Scientist: A glutamate sits right beside a hydrophobic patch on our target, a DUF3870 domain-containing protein from Eubacteriales. The target sequence is: MTVYDRNTVYFSAYAKLPCEMPSAHLNQNLDIGLIINYETGIVVGMSCTLITSDTKDFLKSIIVGYPIKELGIEPLIEEIKFRFLGASQKAVCVVLKATYEKYLAWMEAQFAKD

The starting binder is a nanobody, numbered sequentially along its chain: QVQLQESGGGLVQAGGSLRLSCATSTHTIGYYIFAWFRQAPGKEREFVAVLGRNDGGTDYANSVKNRFTISRDNAKNTVYLQMNSLKPEDTAVYYCAAEWSARNLGNEDDYKNWGQGTQVTVSS

Backbone model:
């Protein structure tokens, strides 16, 4: 049983999946959520609505443990572009960037001073 | 971006010991891979030691195995290189490097965060 600290918050976003020609025209949304500990700045979990369990576990192996507060989103995007060469790569990158922007906005609203 | 600052270098006689420190700007030191590299005059920078994330292990170049120990102190946000039984061949500038993910832990090109280095000189 996974128990998340009281210092964690869930952020999610979605993007359209690309159409592939032979099996294309599945108009599905990719929804990715990130569970972030806002005190440590670490991604401690993720969810994904569309990816098979092996693909989800592979993405988790990259994303969980990422120090998102200190490094921002771009190093994570670079790693995804290098290691995740599936058809949904662009959608994953789009959703991760959108989710990160929600995290930043939330952090500013809660903790910005000056 | 993680900032790194090495200290603790100096002059030491062969057979002596020295501990290098790498102060880091991160409070989550266990979520990064840390490595020490060294560069002797006129030579390419070479791998010395690596410390994986929290439950990752350590590894060492063959030339320093059993003499050097890499470690970290999470409370002080600092990584250490304990160097024992020093030899003149260990004379070099020692660099601390950090990265959150690396494909080859001993390859300097996999690290984007570097300190400025500290000189270690071992006299015979």
């Amino acid at each position: 049983m996974t128990v998340y600290d009281r210092n964690t918050v869930y952020f999610s976003a979605y993007a359209k999946l690309p159409c592939e020609m032979p099996s294309a025209h599945l108009n599905q949304n990719l929804d990715i959520g990130l569970i972030i500990n806002y005190e440590t700045g670490i991604v401690v979990g993720m969810s994904c609505t569309l990816i098979t369990s092996d693909t989800k576990d592979f993405l988790k192996s990259i994303i969980v443990g990422y120090p998102i507060k200190e490094l921002g989103i771009e190093p994570l995007i670079e790693e995804i572009k290098f290691r995740f060469l599936g058809a949904s790569q662009k959608a994953v990158c789009v959703v991760l960037k959108a989710t990160y922007e929600k995290y930043l906005a939330w952090m500013e609203a809660q903790f910005a001073k000056d | 971006q993680v900032q790194l600052q090495e200290s603790g270098g100096g002059l030491v006689q062969a057979g002596g010991s020295l501990r290098l420190s790498c102060a880091t700007s991160t409070h989550t030191i266990g979520y990064y891979i840390f490595a020490w590299f060294r560069q002797a005059p006129g030579k390419e920078r070479e791998f010395v030691a690596v410390l994986g994330r929290n439950d990752g292990g350590t590894d060492y170049a063959n030339s320093v195995k059993n003499r050097f120990t890499i470690s970290r102190d999470n409370a002080k946000n600092t990584v250490y290189l304990q160097m024992n039984s020093l030899k003149p061949e260990d004379t070099a500038v020692y660099y601390c490097a950090a990265e959150w993910s690396a494909r080859n832990l001993g390859n300097e090109d996999d690290y984007k965060n570097w300190g400025q280095g500290t000189q270690v000189t071992v006299s015979s």

How do they meet?

Colleague: Every structure and outcome here is computed, and no affinity is measured. That glutamate is the target's E70, which hydrogen-bonds with the binder's Q1 backbone and with T26 and Y32 of CDR1. The binder's T28 and Y31 lie against target loop and strand residues. From CDR3, W100 covers the hydrophobic patch, while S101 and R103 reach the target's helical E79.

Scientist: Do Y32R, S101G and R103G together help or hurt binding?

Colleague: They are predicted to hurt badly, leaving no reliable pose. Y32 normally rests on the target's P67 and L71 while bonding to E70. The glycines also remove the hydrogen bond and salt bridge to target E79, so the blame can't be divided.

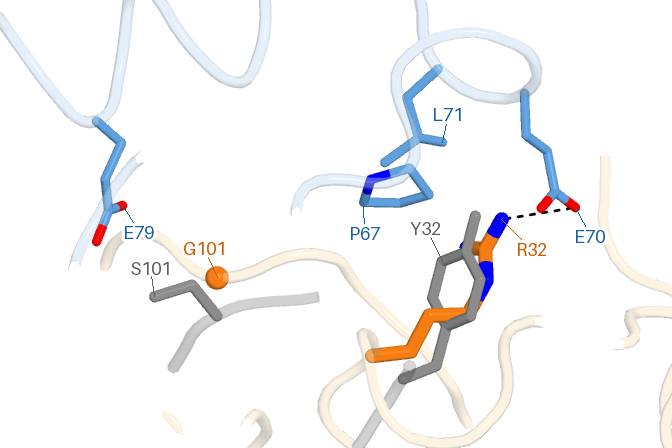
Y32R and S101G near target P67, E70, L71 and E79, with old side chains gray, new ones orange and target residues blue. Throughout, dashed lines are the polar contacts of just the one model drawn; the discussion ignores those that don't recur across predictions.

Scientist: Does Y31H with S101D improve binding, or is it a liability?

Colleague: It's a serious predicted liability, with no dependable placement. Histidine offers a smaller, more polar ring where Y31 meets the target's I42 and G65. Aspartate puts a negative charge where serine bonds to target E79, which may cause repulsion.

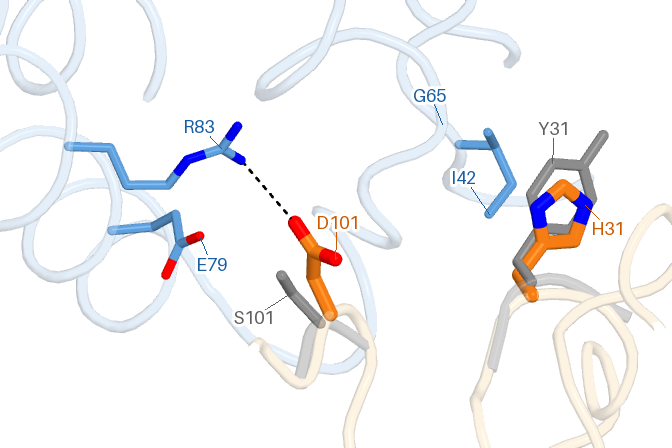
Y31H and S101D near target I42, G65, E79 and R83.

Scientist: True or false: the T28L mutant would outperform the starting design.

Colleague: True, as predicted, and it becomes the working design. Leucine touches the target's T40 and I42, just as threonine does. Its longer side chain may fit there better, though the unchanged contacts don't establish why.

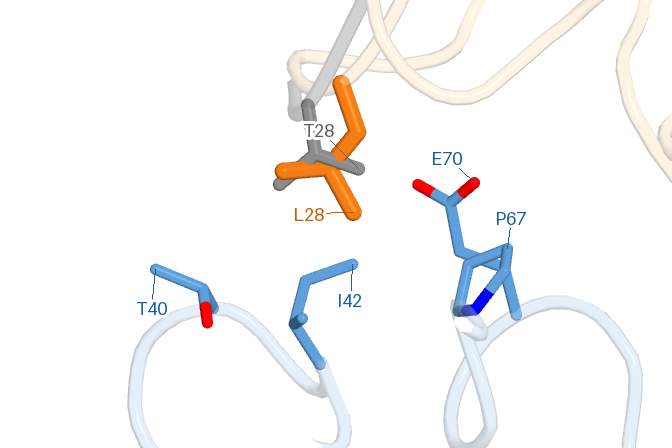
T28L near target T40, I42, P67 and E70.

Scientist: Would you expect Y31F, S101G and R103T to destabilise the complex?

Colleague: Yes, probably severely, as no convincing pose emerges. Phenylalanine keeps a ring for the target's I42 and G65. But glycine lacks serine's hydroxyl, and threonine lacks arginine's charge and reach toward target E79 and F82, so Y31F can't be judged alone.

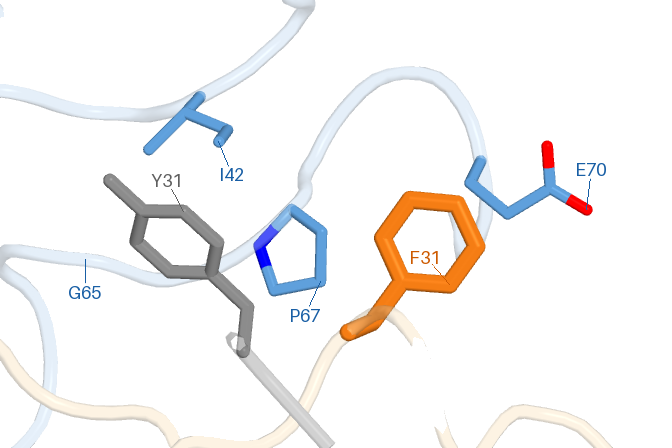
Y31F near target I42, G65, P67 and E70.

Scientist: Do Y32F, S101N and R103N help or hurt?

Colleague: They hurt greatly in the prediction, and the binder's position becomes uncertain. Phenylalanine lacks the hydroxyl that bonds to target E70. The asparagines can donate hydrogen bonds, but neither can replace the salt bridge to target E79.

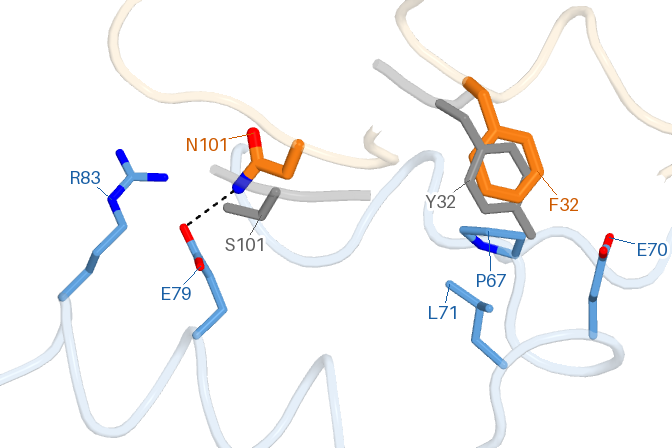
Y32F and S101N near target P67, E70, L71, E79 and R83.

Scientist: Is Y31A with S101R an improvement or a liability?

Colleague: A large computed liability. Arginine replaces serine's hydrogen bond with packing and a salt bridge to target E79. However, alanine trades the target's I42 and G65 for P67, and the binder's Y32 loses its own contact with that proline. The new charge pair apparently can't make up for the disturbed CDR1 packing.

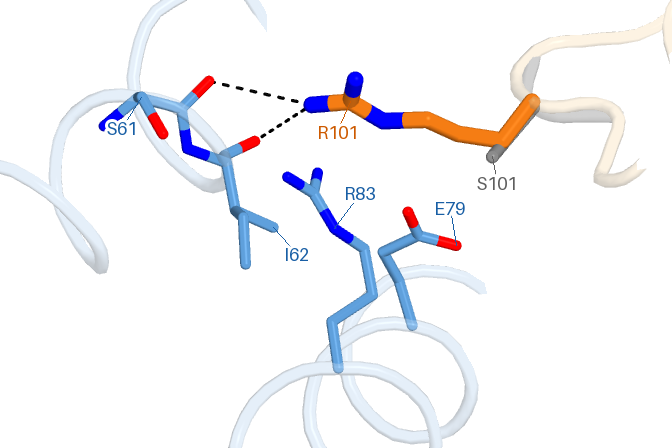
S101R near target S61, I62, E79 and R83.

Scientist: True or false: a mutant with T26N, Y31V and Y32N would beat the working design.

Colleague: False, it is predicted to fall far short, without a credible pose. Both hydrogen-bonding side chains facing target E70 change, and the rings covering target I42, G65, P67 and L71 disappear. Valine and asparagine are probably too small to cover that surface.

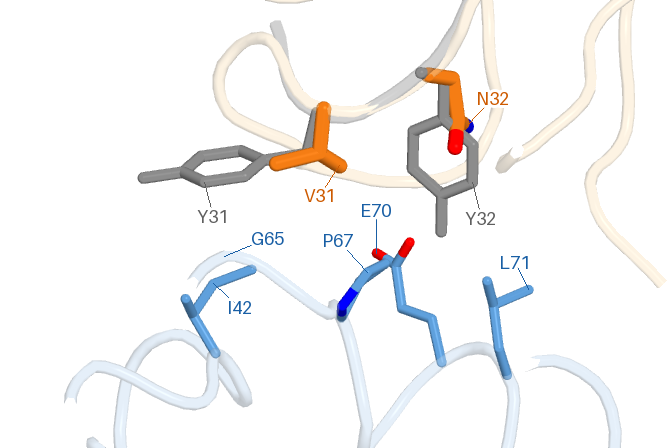
Y31V and Y32N, laid onto the earlier design's pose, near target I42, G65, P67, E70 and L71.

Scientist: Would L28D, Y32W and S101N destabilise the complex?

Colleague: Very much so, by the prediction, which finds no trustworthy arrangement. Aspartate puts charge where leucine touches the target's T40 and I42. Tryptophan may crowd the tyrosine's place by target P67 and L71, and asparagine alters a partner of target E79. Any could contribute.

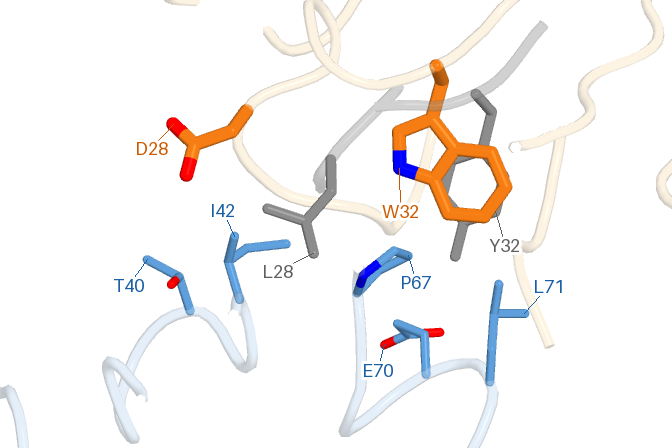
Y32W and L28D near target T40, I42, P67, E70 and L71.

Scientist: Does W100G alone help or hurt?

Colleague: It is predicted to hurt enormously, with no well-defined pose remaining. The tryptophan spans the target's Y66, P67, L71, L76 and E79. Glycine leaves that largely nonpolar surface uncovered and may loosen CDR3. As the only mutation, it marks W100 as a likely anchor.

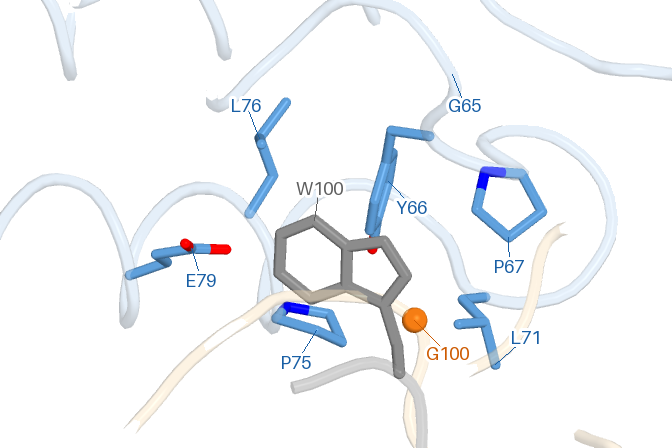
W100G near target G65, Y66, P67, L71, P75, L76 and E79.

Scientist: Does G52E with E108P improve binding, or is it a liability?

Colleague: It improves predicted binding, and both mutations join the working design. Neither position 52 in CDR2 nor 108 in CDR3 touches the target consistently, before or after, so contacts don't explain it. Replacing glycine or adding proline could stiffen a loop, but that is conjecture.

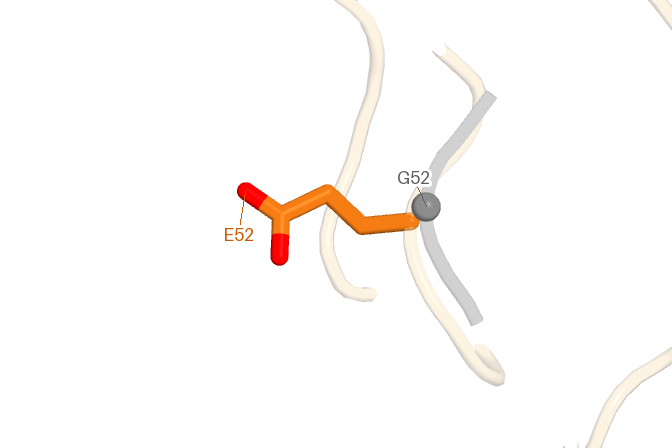
G52E, with no target residue close enough to be drawn.

Scientist: True or false: L28H, Y31I and Y32S would outperform the working design.

Colleague: False, the mutant is expected to do far worse and has no reliable placement. Histidine changes the packing against target T40 and I42, isoleucine removes the ring over target I42 and G65, and serine is probably too short to take tyrosine's place at target E70.

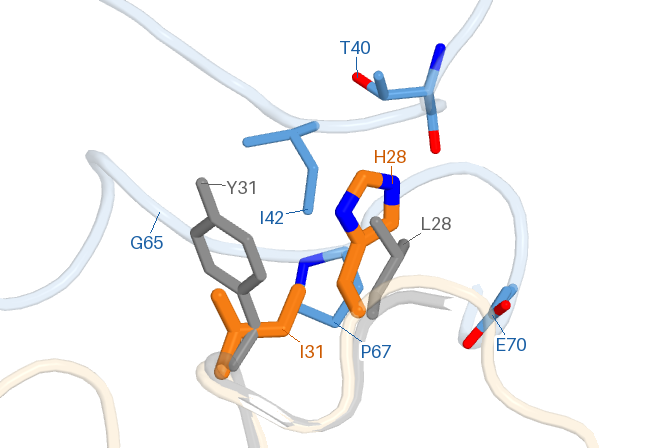
L28H and Y31I, laid onto the earlier design's pose, near target T40, I42, G65, P67 and E70.

Scientist: Would you expect L28N, A102V and G106Y to destabilise the complex?

Colleague: No, it is likely stabilised, and the working design takes all three. Asparagine keeps leucine's contact with target I42 and adds hydrogen bonds to the target's T40 backbone and E70. The binder's W100 also gains target I62. The new bonds are a plausible cause, but the CDR3 mutations could act indirectly, although neither position has a steady target contact before or after.

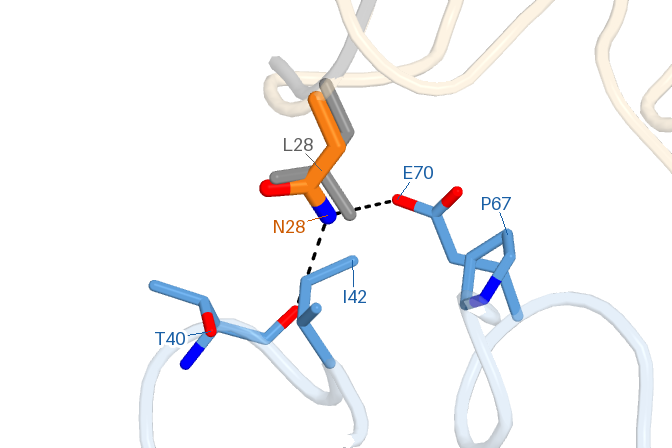
L28N near target T40, I42, P67 and E70.

Scientist: Do Y31H and Y32A help or hurt?

Colleague: They hurt heavily in the model, which can't place the binder with confidence. Histidine shrinks the ring against target I42 and G65. Alanine has neither a ring for target P67 and L71 nor a hydroxyl for E70.

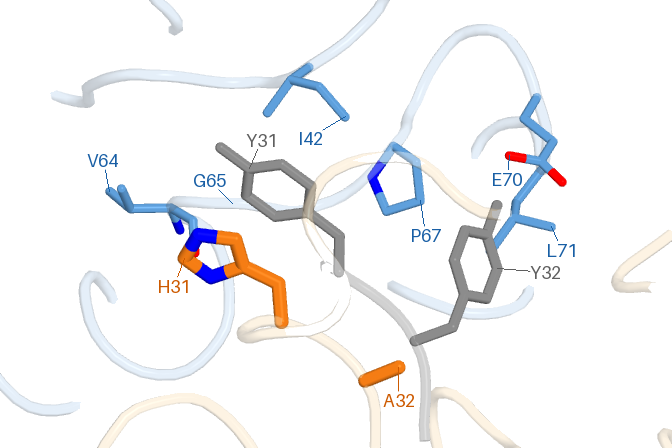
Y31H and Y32A near target I42, V64, G65, P67, E70 and L71.

Scientist: Is N28L with E52L an improvement or a liability?

Colleague: A predicted liability. Leucine at 28 still touches target I42 but gives up the hydrogen bonds to target T40 and E70, and the binder's W100 loses target I62. Position 52 still has no steady contact. This fits asparagine being useful, although E52L may share the blame.

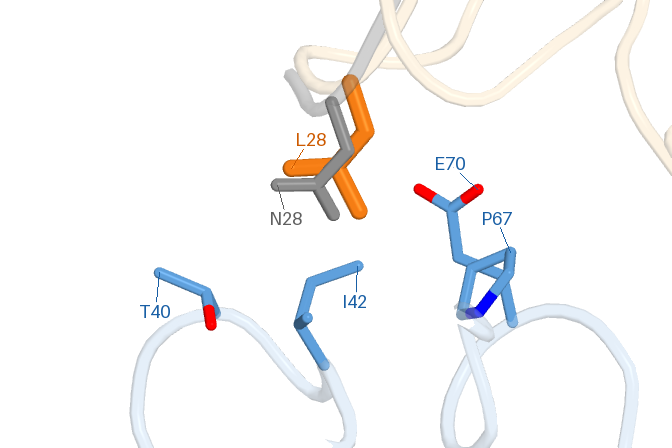
N28L near target T40, I42, P67 and E70.

Scientist: True or false: Y31I alone would outperform the working design.

Colleague: False, it is predicted to underperform by a wide margin. Isoleucine keeps the target's I42 but swaps G65 for P67, and the binder's W100 loses target L76. Hydrophobicity alone seems insufficient. A flat ring may lie against the glycine in a way a branched side chain can't.

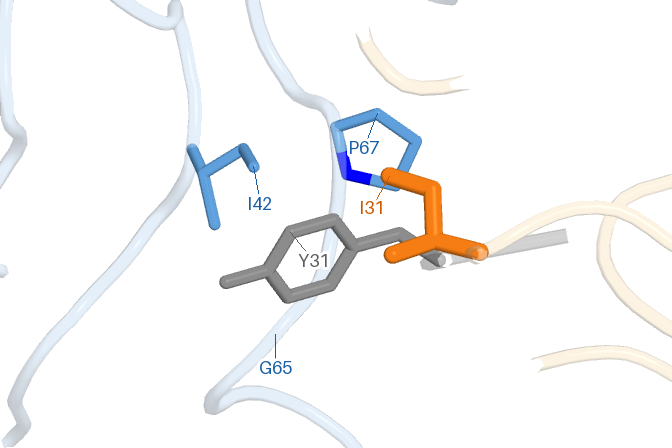
Y31I near target I42, G65 and P67.

Scientist: Would Y32S, S101Y and R103N destabilise the complex?

Colleague: Yes, a large destabilisation is predicted, with no clear pose. Serine gives up the ring on target P67 and L71. By target E79, a bulky tyrosine replaces a small hydrogen-bond donor, and asparagine removes the salt-bridging charge.

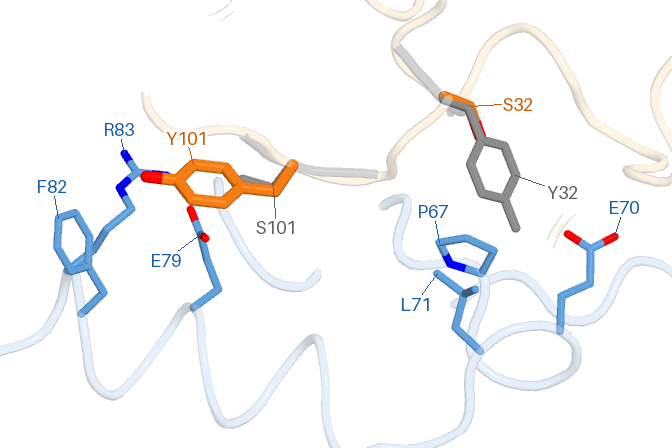
S101Y and Y32S, laid onto the earlier design's pose, near target P67, E70, L71, E79, F82 and R83.

Scientist: Do Y32M and R103V help or hurt?

Colleague: They are computed to hurt badly, and the placement is unreliable. Both new side chains are nonpolar, so they can't reproduce tyrosine's hydrogen bond to target E70 or arginine's salt bridge to target E79.

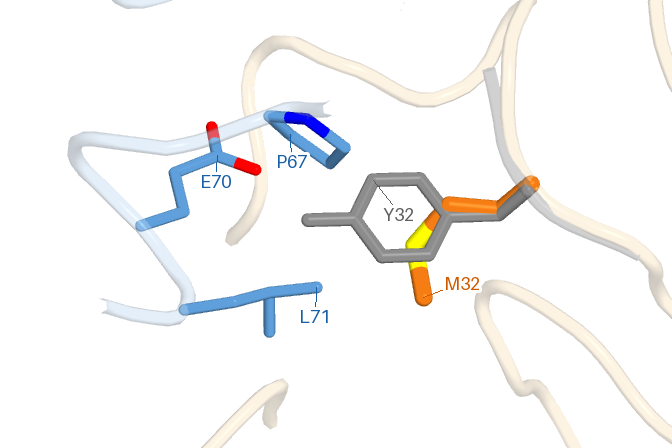
Y32M, laid onto the earlier design's pose, near target P67, E70 and L71.

Scientist: Does Y32F alone improve binding, or is it a liability?

Colleague: It's a predicted liability, though milder than the combinations that change this position. The ring stays against the target's P67 and L71 and touches E70, but the hydrogen bond is gone, and the binder's W100 loses target I62. Since only the hydroxyl is removed, it appears to matter.

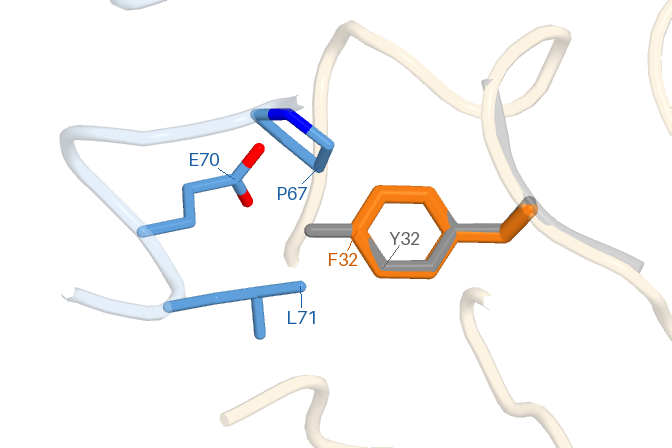
Y32F near target P67, E70 and L71.

Scientist: Which design comes out best overall?

Colleague: The one carrying T28N, G52E, A102V, G106Y and E108P. It is predicted to bind far better than the start, with moderate confidence in the interface. Its sequence is: QVQLQESGGGLVQAGGSLRLSCATSTHNIGYYIFAWFRQAPGKEREFVAVLERNDGGTDYANSVKNRFTISRDNAKNTVYLQMNSLKPEDTAVYYCAAEWSVRNLYNPDDYKNWGQGTQVTVSS

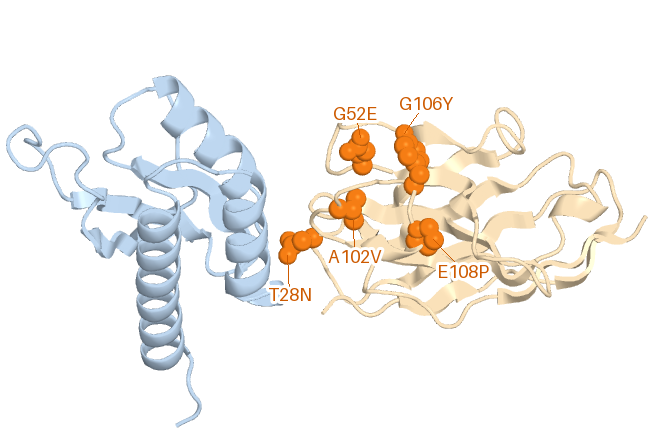
The final complex, with the target pale blue, the binder pale orange and side chains that differ from the start as orange spheres.

Scientist: So what does this target want from a binder?

Colleague: The predictions favor aromatic packing bordered by partners for the target's glutamates. The clearest evidence is for the binder's W100 over the hydrophobic patch, Y31 against target I42 and G65, and Y32, whose ring covers target P67 and L71 while its hydroxyl bonds to E70.

They also favor keeping T26 near target E70 and an asparagine at 28 to bond with E70 and the T40 backbone. Target E79 appears to suit the binder's small S101 hydroxyl and long, positive R103. Those preferences rest on combined mutations, as do the changes at binder positions 52, 102, 106 and 108.

They disfavor shrinking the aromatic side chains or removing hydrogen-bond donors, and, less certainly, placing acidic residues beside the target's glutamates.